The starting design was a helical minibinder of 94 residues, lying with its first two helices against the DNA binding domain-containing methylated-DNA-[protein]-cysteine S-methyltransferase of Alteromonas. All structures and binding changes described here were computed by a model, not measured.

Target sequence: MNWEDTLIKIQNDVPPGKVTTYKEIALWAFGNPMGTQAVTAMLKAAVSAEPTNALLTNRVIPESGKLADPNGQVSQLLDEGVPMHNGVVDMKRASIVRF

Starting binder sequence: DLGLEIYLKMEEIYKKYKDLVTEREFALVFMWPQAGLDADYDDEEHFMMMVNELAKQMVKLPKEVQEEIVKMLKDVGYNPRFIKELEEELKKRN

This is the structural model for those sequences.
Amino acid sequence: MNWEDTLIKIQNDVPPGKVTTYKEIALWAFGNPMGTQAVTAMLKAAVSAEPTNALLTNRVIPESGKLADPNGQVSQLLDEGVPMHNGVVDMKRASIVRF
Amino acid sequence: DLGLEIYLKMEEIYKKYKDLVTEREFALVFMWPQAGLDADYDDEEHFMMMVNELAKQMVKLPKEVQEEIVKMLKDVGYNPRFIKELEEELKKRN
């Protein structure tokens, strides 16, 4: 439930160049893939508390790969080598972490 | 931001009652007020599915904790129809 545990999970399992999804975090944190809105609120709370937490939360993306680009997400993921075109992650080529 | 406010207030409730509930028990409830923000109020099946799932998990918590969650939803201005249906389902299930 707390966002600190989620950030530790991302730090350990989702290194630069990889991504995970809101659905995967929801499964891991709440045992239910329908919890994506709760993940959104959790990650917002993390960045609100400390803006540099965006370095970890930026690696969480929607299943569509279409980025809202909060906190410089597109630029960061491009620099990390995540396959993208026109600000949309190529979900077939991306290294997507499942927990 | 209603989603963020609900997140923070649910954490406050967990902290208050952590001696009565486990983190796992509370996590199973925690997500449903957030999911209910997406409830399709024109689709009765979808709307009631969200209500029923939240009620199903909430009745596993002590009644005092259930009452705190309902009070929180009222205080933040959660949809009144959702709250009404939730209270009715909690009555049936408790």

On the binder's first helix, Y7 lay among target W3, A41, M42 and A45 and hydrogen-bonded to the backbone of target M1 and W3. Nearby, binder D1 formed a salt bridge with target K44. On the second helix, binder F26, A27 and F30 gathered around target M1, binder M31 and W32 covered the target's stretch from F30 to G35, and binder Q34 and D38 met target Q37. Both chains had an F30; changes always refer to the binder.

## Step 1: Positions 14 and 35

The Y14→L + A35→L variant was predicted to reduce affinity. Binder Y14 had rested against target M1, and the shorter leucine lost that contact. On the second helix, L35 pressed against target M34, which alanine had only grazed, but binder D38 lost its packing with target Q37. The added hydrophobic contact apparently did not cover the losses.

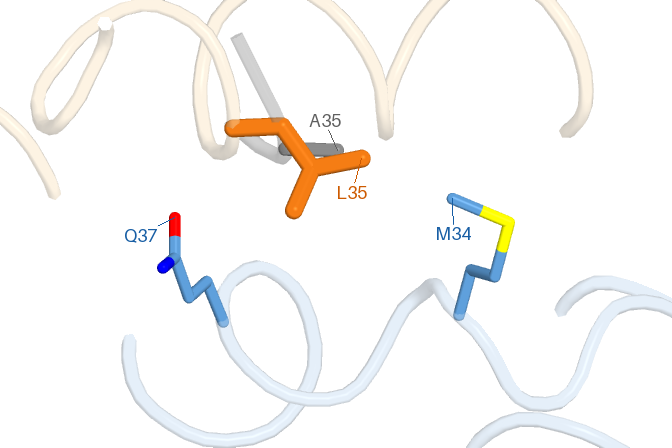
Binder A35→L beside target M34 and Q37, with the old side chain gray, the new one orange and target residues blue. In every panel, a dashed line is a polar contact in that particular model; a bond that most other predictions lack is treated as absent in the text.

## Step 2: Positions 7 and 26

The predicted outcome of Y7→R + F26→W was a large loss of binding. The model could not place this binder reliably. Arginine would put a charge in the largely nonpolar site of binder Y7, and tryptophan might crowd target M1; either could have been responsible.

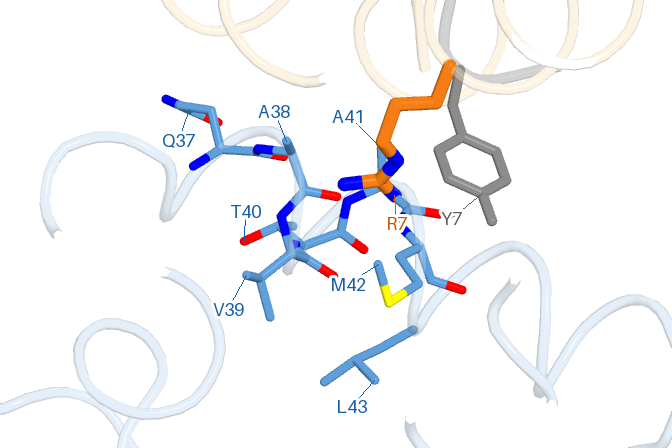
Binder Y7→R, laid onto the parent's pose, near target A38, A41 and M42.

## Step 3: Positions 26 and 35

Judged against the parent sequence, F26→R + A35→L reduced modelled binding. Binder L35 again reached target M34, but R26 gave up the phenylalanine's contact with target M1. Binder E11 also lost its packing there, and Y7 its hydrogen bond to that residue's backbone, suggesting that a charge at position 26 loosened this corner.

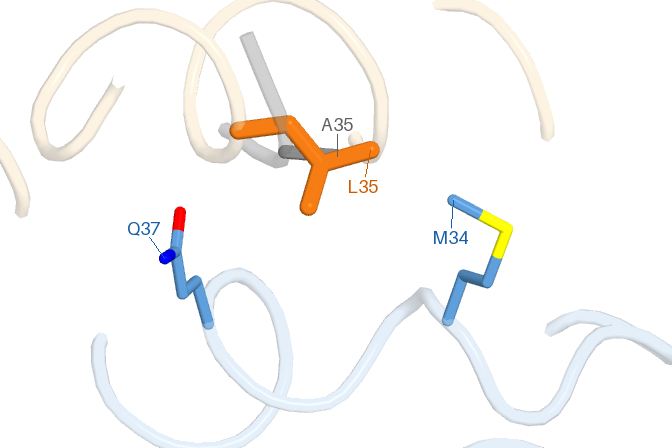
Binder A35→L with target M34 and Q37.

## Step 4: Positions 28 and 83

The computed effect of L28→M + I83→V on binding was positive. On the second helix, M28 settled against target F30, which leucine had only brushed, and binder R24 gained hydrogen bonds to the backbone of target A29 and F30. Binder L4 also reached target K44. Position 83, on the fifth helix, had no lasting target contact, so methionine's flexible reach is the likelier explanation, though it was not isolated. Both changes entered the parent sequence.

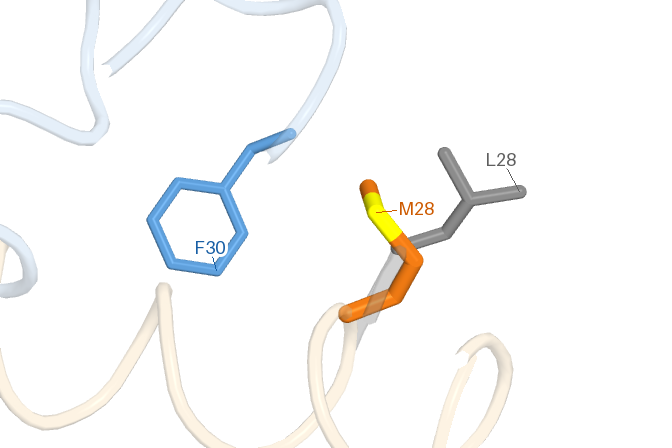
Binder L28→M beside target F30.

## Step 5: Positions 1 and 31

D1→Y + M31→V was strongly affinity-reducing in the model, and no dependable complex emerged. Tyrosine could not replace the salt bridge from binder D1 to target K44. Short, branched valine probably could not span target F30, N32, M34 and G35 as methionine had.

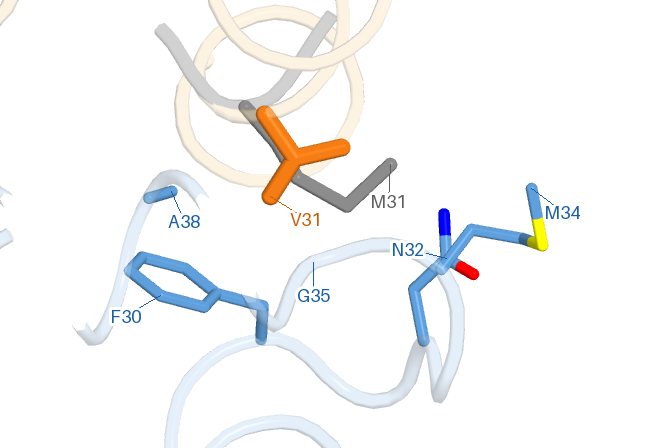
Binder M31→V with target F30, N32, M34 and G35.

## Step 6: Positions 7 and 31

The outcome of Y7→W + M31→F was a large predicted loss of binding. The binder's placement became uncertain, leaving no new contacts to interpret. Both original residues had been surrounded by target groups, so bulkier, rigid replacements may have fitted poorly despite being hydrophobic.

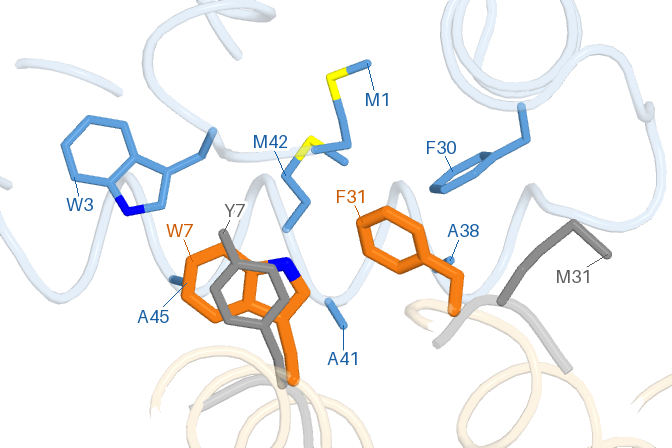
Binder Y7→W + M31→F, laid onto the parent's pose, near target W3, F30, A38 and M42.

## Step 7: Positions 38 and 49

Relative to the parent sequence, D38→H + M49→F brought a large reduction in computed binding. Binder H38 kept the hydrogen bond to target Q37, and F49, on the third helix, still lay against target M34. Elsewhere, binder R24 lost its backbone hydrogen bonds and L4 left target K44. The rings may have shifted the binder, but their own contacts do not explain the drop.

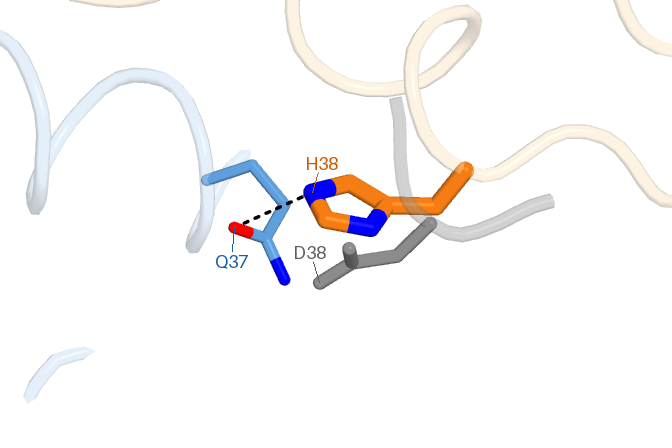
Binder D38→H beside target Q37.

## Step 8: Positions 1 and 11

The predicted effect of D1→S + E11→D on binding was strongly negative. Serine lost the salt bridge to target K44, while binder D11, like the glutamate before it, only skimmed the target's N-terminus. Binder M28 also left target F30, and R24 lost its bond to target A29. The missing charge pair is a plausible cause, although aspartate's poor helix propensity could have contributed.

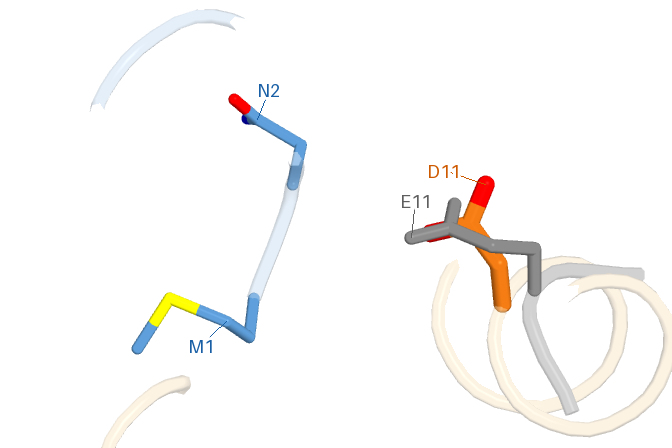
Binder E11→D near target M1 and N2.

## Step 9: Positions 11 and 32

The E11→Q + W32→F variant lowered predicted affinity. Binder Q11 remained peripheral, and F32 kept tryptophan's contact with target M34. Binder F26 gained contact with target M1, but M28 lost target F30. The smaller ring may have covered the target's loop less well.

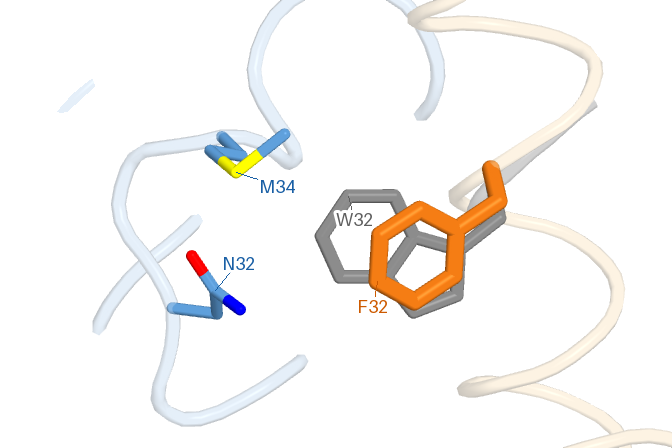
Binder W32→F with target N32 and M34.

## Step 10: Positions 7 and 24

Y7→R + R24→I resulted in a large loss of modelled binding, with no trustworthy arrangement of the chains. Arginine again replaced the ring lying against target W3 and M42. Isoleucine, meanwhile, had no side-chain donor for the bonds that binder R24 had made to the backbone of target A29 and F30.

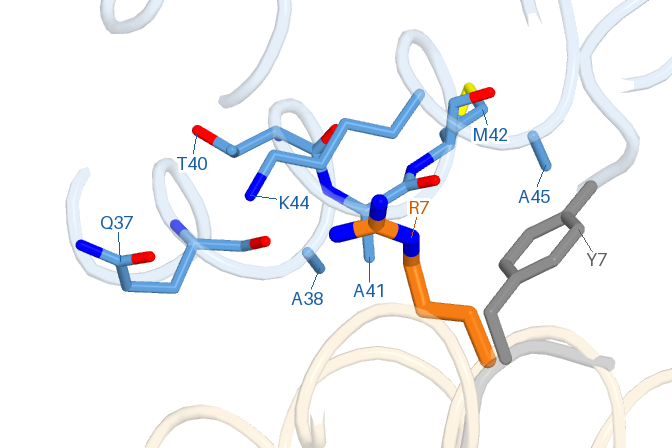
Binder Y7→R, laid onto the parent's pose, near target A41, M42 and A45.

## Step 11: Positions 7 and 30

Against the parent sequence, the computed effect of Y7→I + F30→V was a large reduction in binding. The complex could not be placed with confidence. Smaller, branched side chains probably underfilled the sites of binder Y7, beside target W3, and binder F30, against target F30 and A38. Isoleucine also lacked tyrosine's hydrogen-bonding hydroxyl.

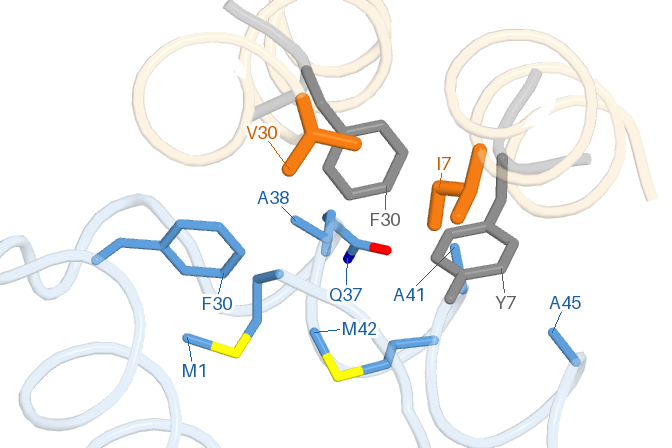
Binder Y7→I + F30→V, laid onto the parent's pose, near target F30, A38, A41 and M42.

## Step 12: Positions 27 and 30

A27→F + F30→Y had a positive effect on predicted binding. Binder A27 had touched target M1 and F30; phenylalanine extended this to target A29 and M42, apparently filling spare room. Binder Y30 kept its ring against target F30 and A38, reached target M1, and added a hydrogen bond to the backbone of target A38.

Binder M31 and M50 gained contacts too, while Y7 lost target A41 and R24 its bond to target F30. Fuller packing and the new polar anchor may both have helped, and the pair was carried forward.

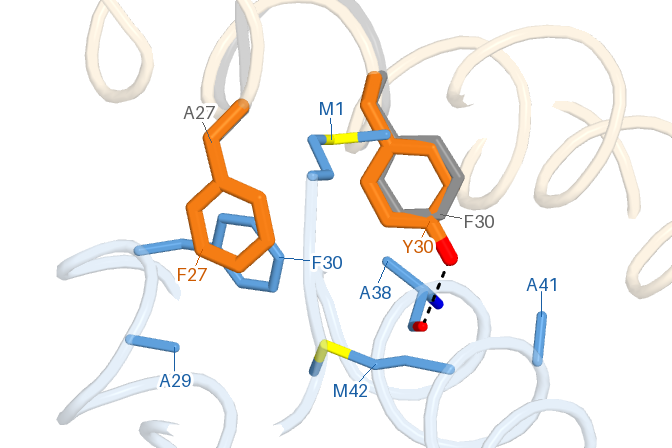
Binder A27→F + F30→Y with target M1, A29, F30, A38 and M42.

## Step 13: Positions 27 and 85

The F27→W + E85→R variant was predicted to enhance affinity. The contacts do not explain why. Of phenylalanine's partners, binder W27 kept only target M1, while binder Y7 and Y30 lost their packing there and R24 lost its bond to target A29. Position 85, on the fifth helix, had no persistent target contact before or after its charge reversal. Both changes joined the parent sequence.

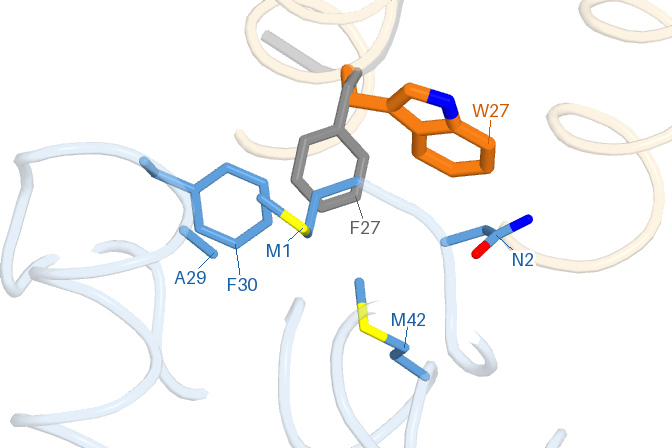
Binder F27→W near target M1, A29, F30 and M42.

## Step 14: Positions 7 and 34

The computed outcome of Y7→T + Q34→S was a large loss of binding. Binder T7 touched target A41 and M42, but lost tyrosine's packing with target W3 and A45 and its backbone hydrogen bond. Binder S34 retained glutamine's partners, target Q37 and A38, so suspicion falls mainly on position 7.

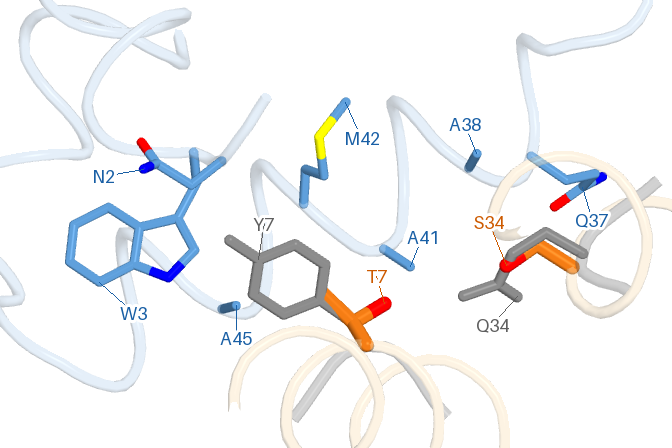
Binder Y7→T + Q34→S with target W3, Q37, A38, M42 and A45.

## Step 15: Positions 1 and 30

Compared with the parent sequence, D1→L + Y30→N sharply reduced predicted binding. Neither new residue held a contact with the target. Leucine forfeited the salt bridge to target K44. Asparagine, although polar, was apparently too short to replace either tyrosine's packing against target F30 and A38 or its backbone hydrogen bond.

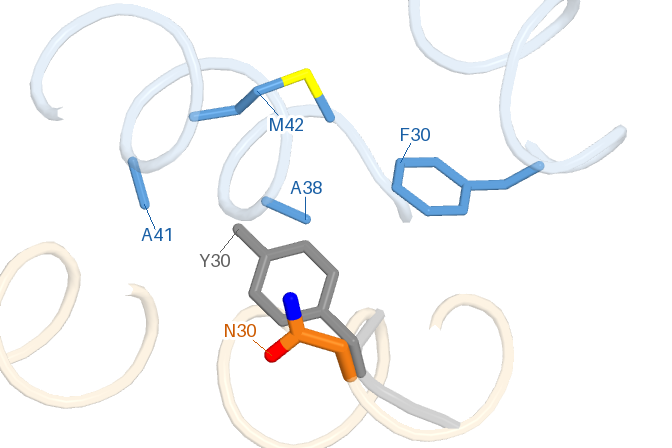
Binder Y30→N near target F30, A38, A41 and M42.

## Step 16: Positions 28 and 30

The modelled effect of M28→L + Y30→F on binding was strongly negative. Both positions had returned to their starting residues. Binder L28 still touched target F30, but the phenylalanine at binder position 30 lost that partner and the bond to the target A38 backbone. Binder E23 also lost a backbone bond to target M1. This suggests that the tyrosine hydroxyl mattered, without separating it from the methionine.

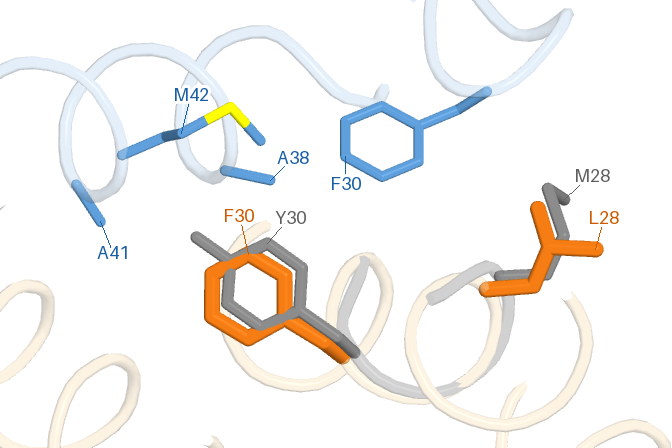
Binder M28→L + Y30→F with target F30 and A38.

## Step 17: Positions 3 and 4

G3→Q + L4→M was computed to be strongly affinity-reducing. Yet binder Q3 added hydrogen bonds to target Q37 and K44 and firmed up glycine's faint contact with target A41, while M4 kept leucine's partners, target K44 and A45. The contacts leave the loss unexplained, though exposed hydrogen bonds often gain little over bonds to water.

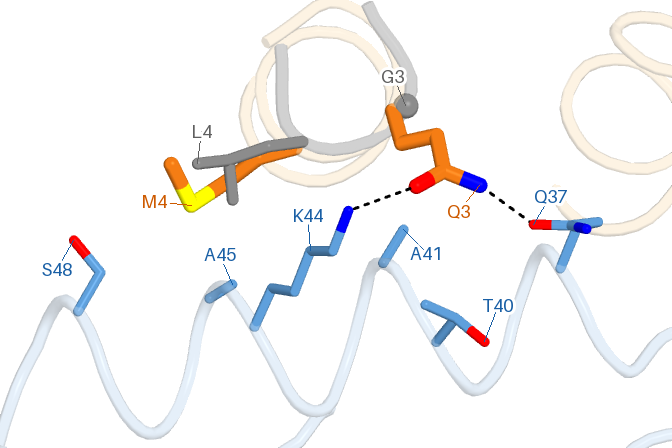
Binder G3→Q + L4→M with target Q37, A41, K44 and A45.

## Step 18: Positions 3 and 31

The outcome of G3→L + M31→F was a large drop in predicted binding. Binder L3 reached target Q37, while F31 kept methionine's partners except target A38. New hydrogen bonds appeared elsewhere, but binder W32 left target M34 and D38 lost its bond to target Q37. The extra bulk may have displaced the second helix.

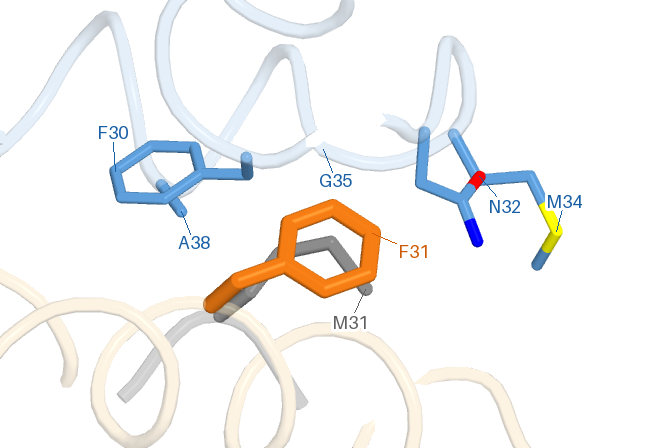
Binder M31→F with target F30, N32, G35 and A38.

## Step 19: Positions 11 and 38

Judged against the parent sequence, the predicted effect of E11→S + D38→Q on binding was neutral. Serine gave up only glancing contacts with target N2 and W3. Binder Q38 stayed against target Q37 without aspartate's hydrogen bond, suggesting that this bond was dispensable here. The changes were not kept.

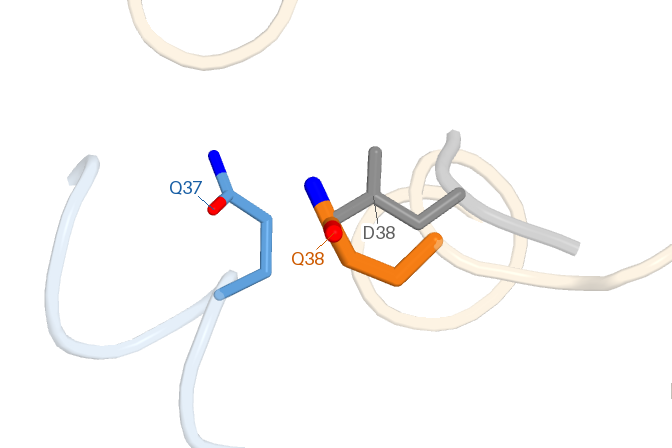
Binder D38→Q beside target Q37.

## The resulting design

The best design came from step 13 and was predicted to bind far better than the start, with a confidently modelled interface. It carried A27→W + L28→M + F30→Y + I83→V + E85→R.

Final binder sequence: DLGLEIYLKMEEIYKKYKDLVTEREFWMVYMWPQAGLDADYDDEEHFMMMVNELAKQMVKLPKEVQEEIVKMLKDVGYNPRFVKRLEEELKKRN

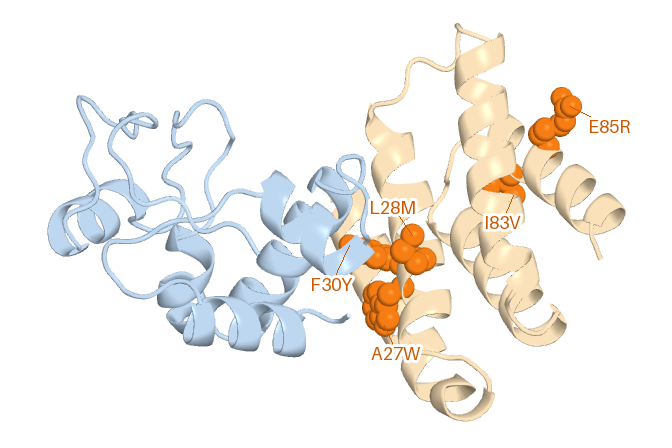
The whole final complex, with the target pale blue, the binder pale orange and side chains that differ from the start as orange spheres.

## What this target wants

The predictions favor close hydrophobic packing, anchored by tyrosines that also bond to the target's backbone: binder Y7 at target W3, and binder Y30 at target A38. Around them they favor a large aromatic at binder position 27 against target M1, flexible methionines at 28 and 31 against target F30, and tryptophan at 32, joined by binder M49 and M50, against target M34. At the edge, they favor an acidic residue at binder position 1 facing target K44. Binder positions 11 and 38 appear to tolerate some polar alternatives.

The predictions argue against replacing either tyrosine, removing the acid at position 1, putting arginine into the binder's aromatic sites, or adding bulk at positions 3 and 31. Extra contacts alone did not ensure better predicted binding. Since every step paired two changes, these preferences for single positions remain inferences, and the contributions of binder V83 and R85 are unresolved.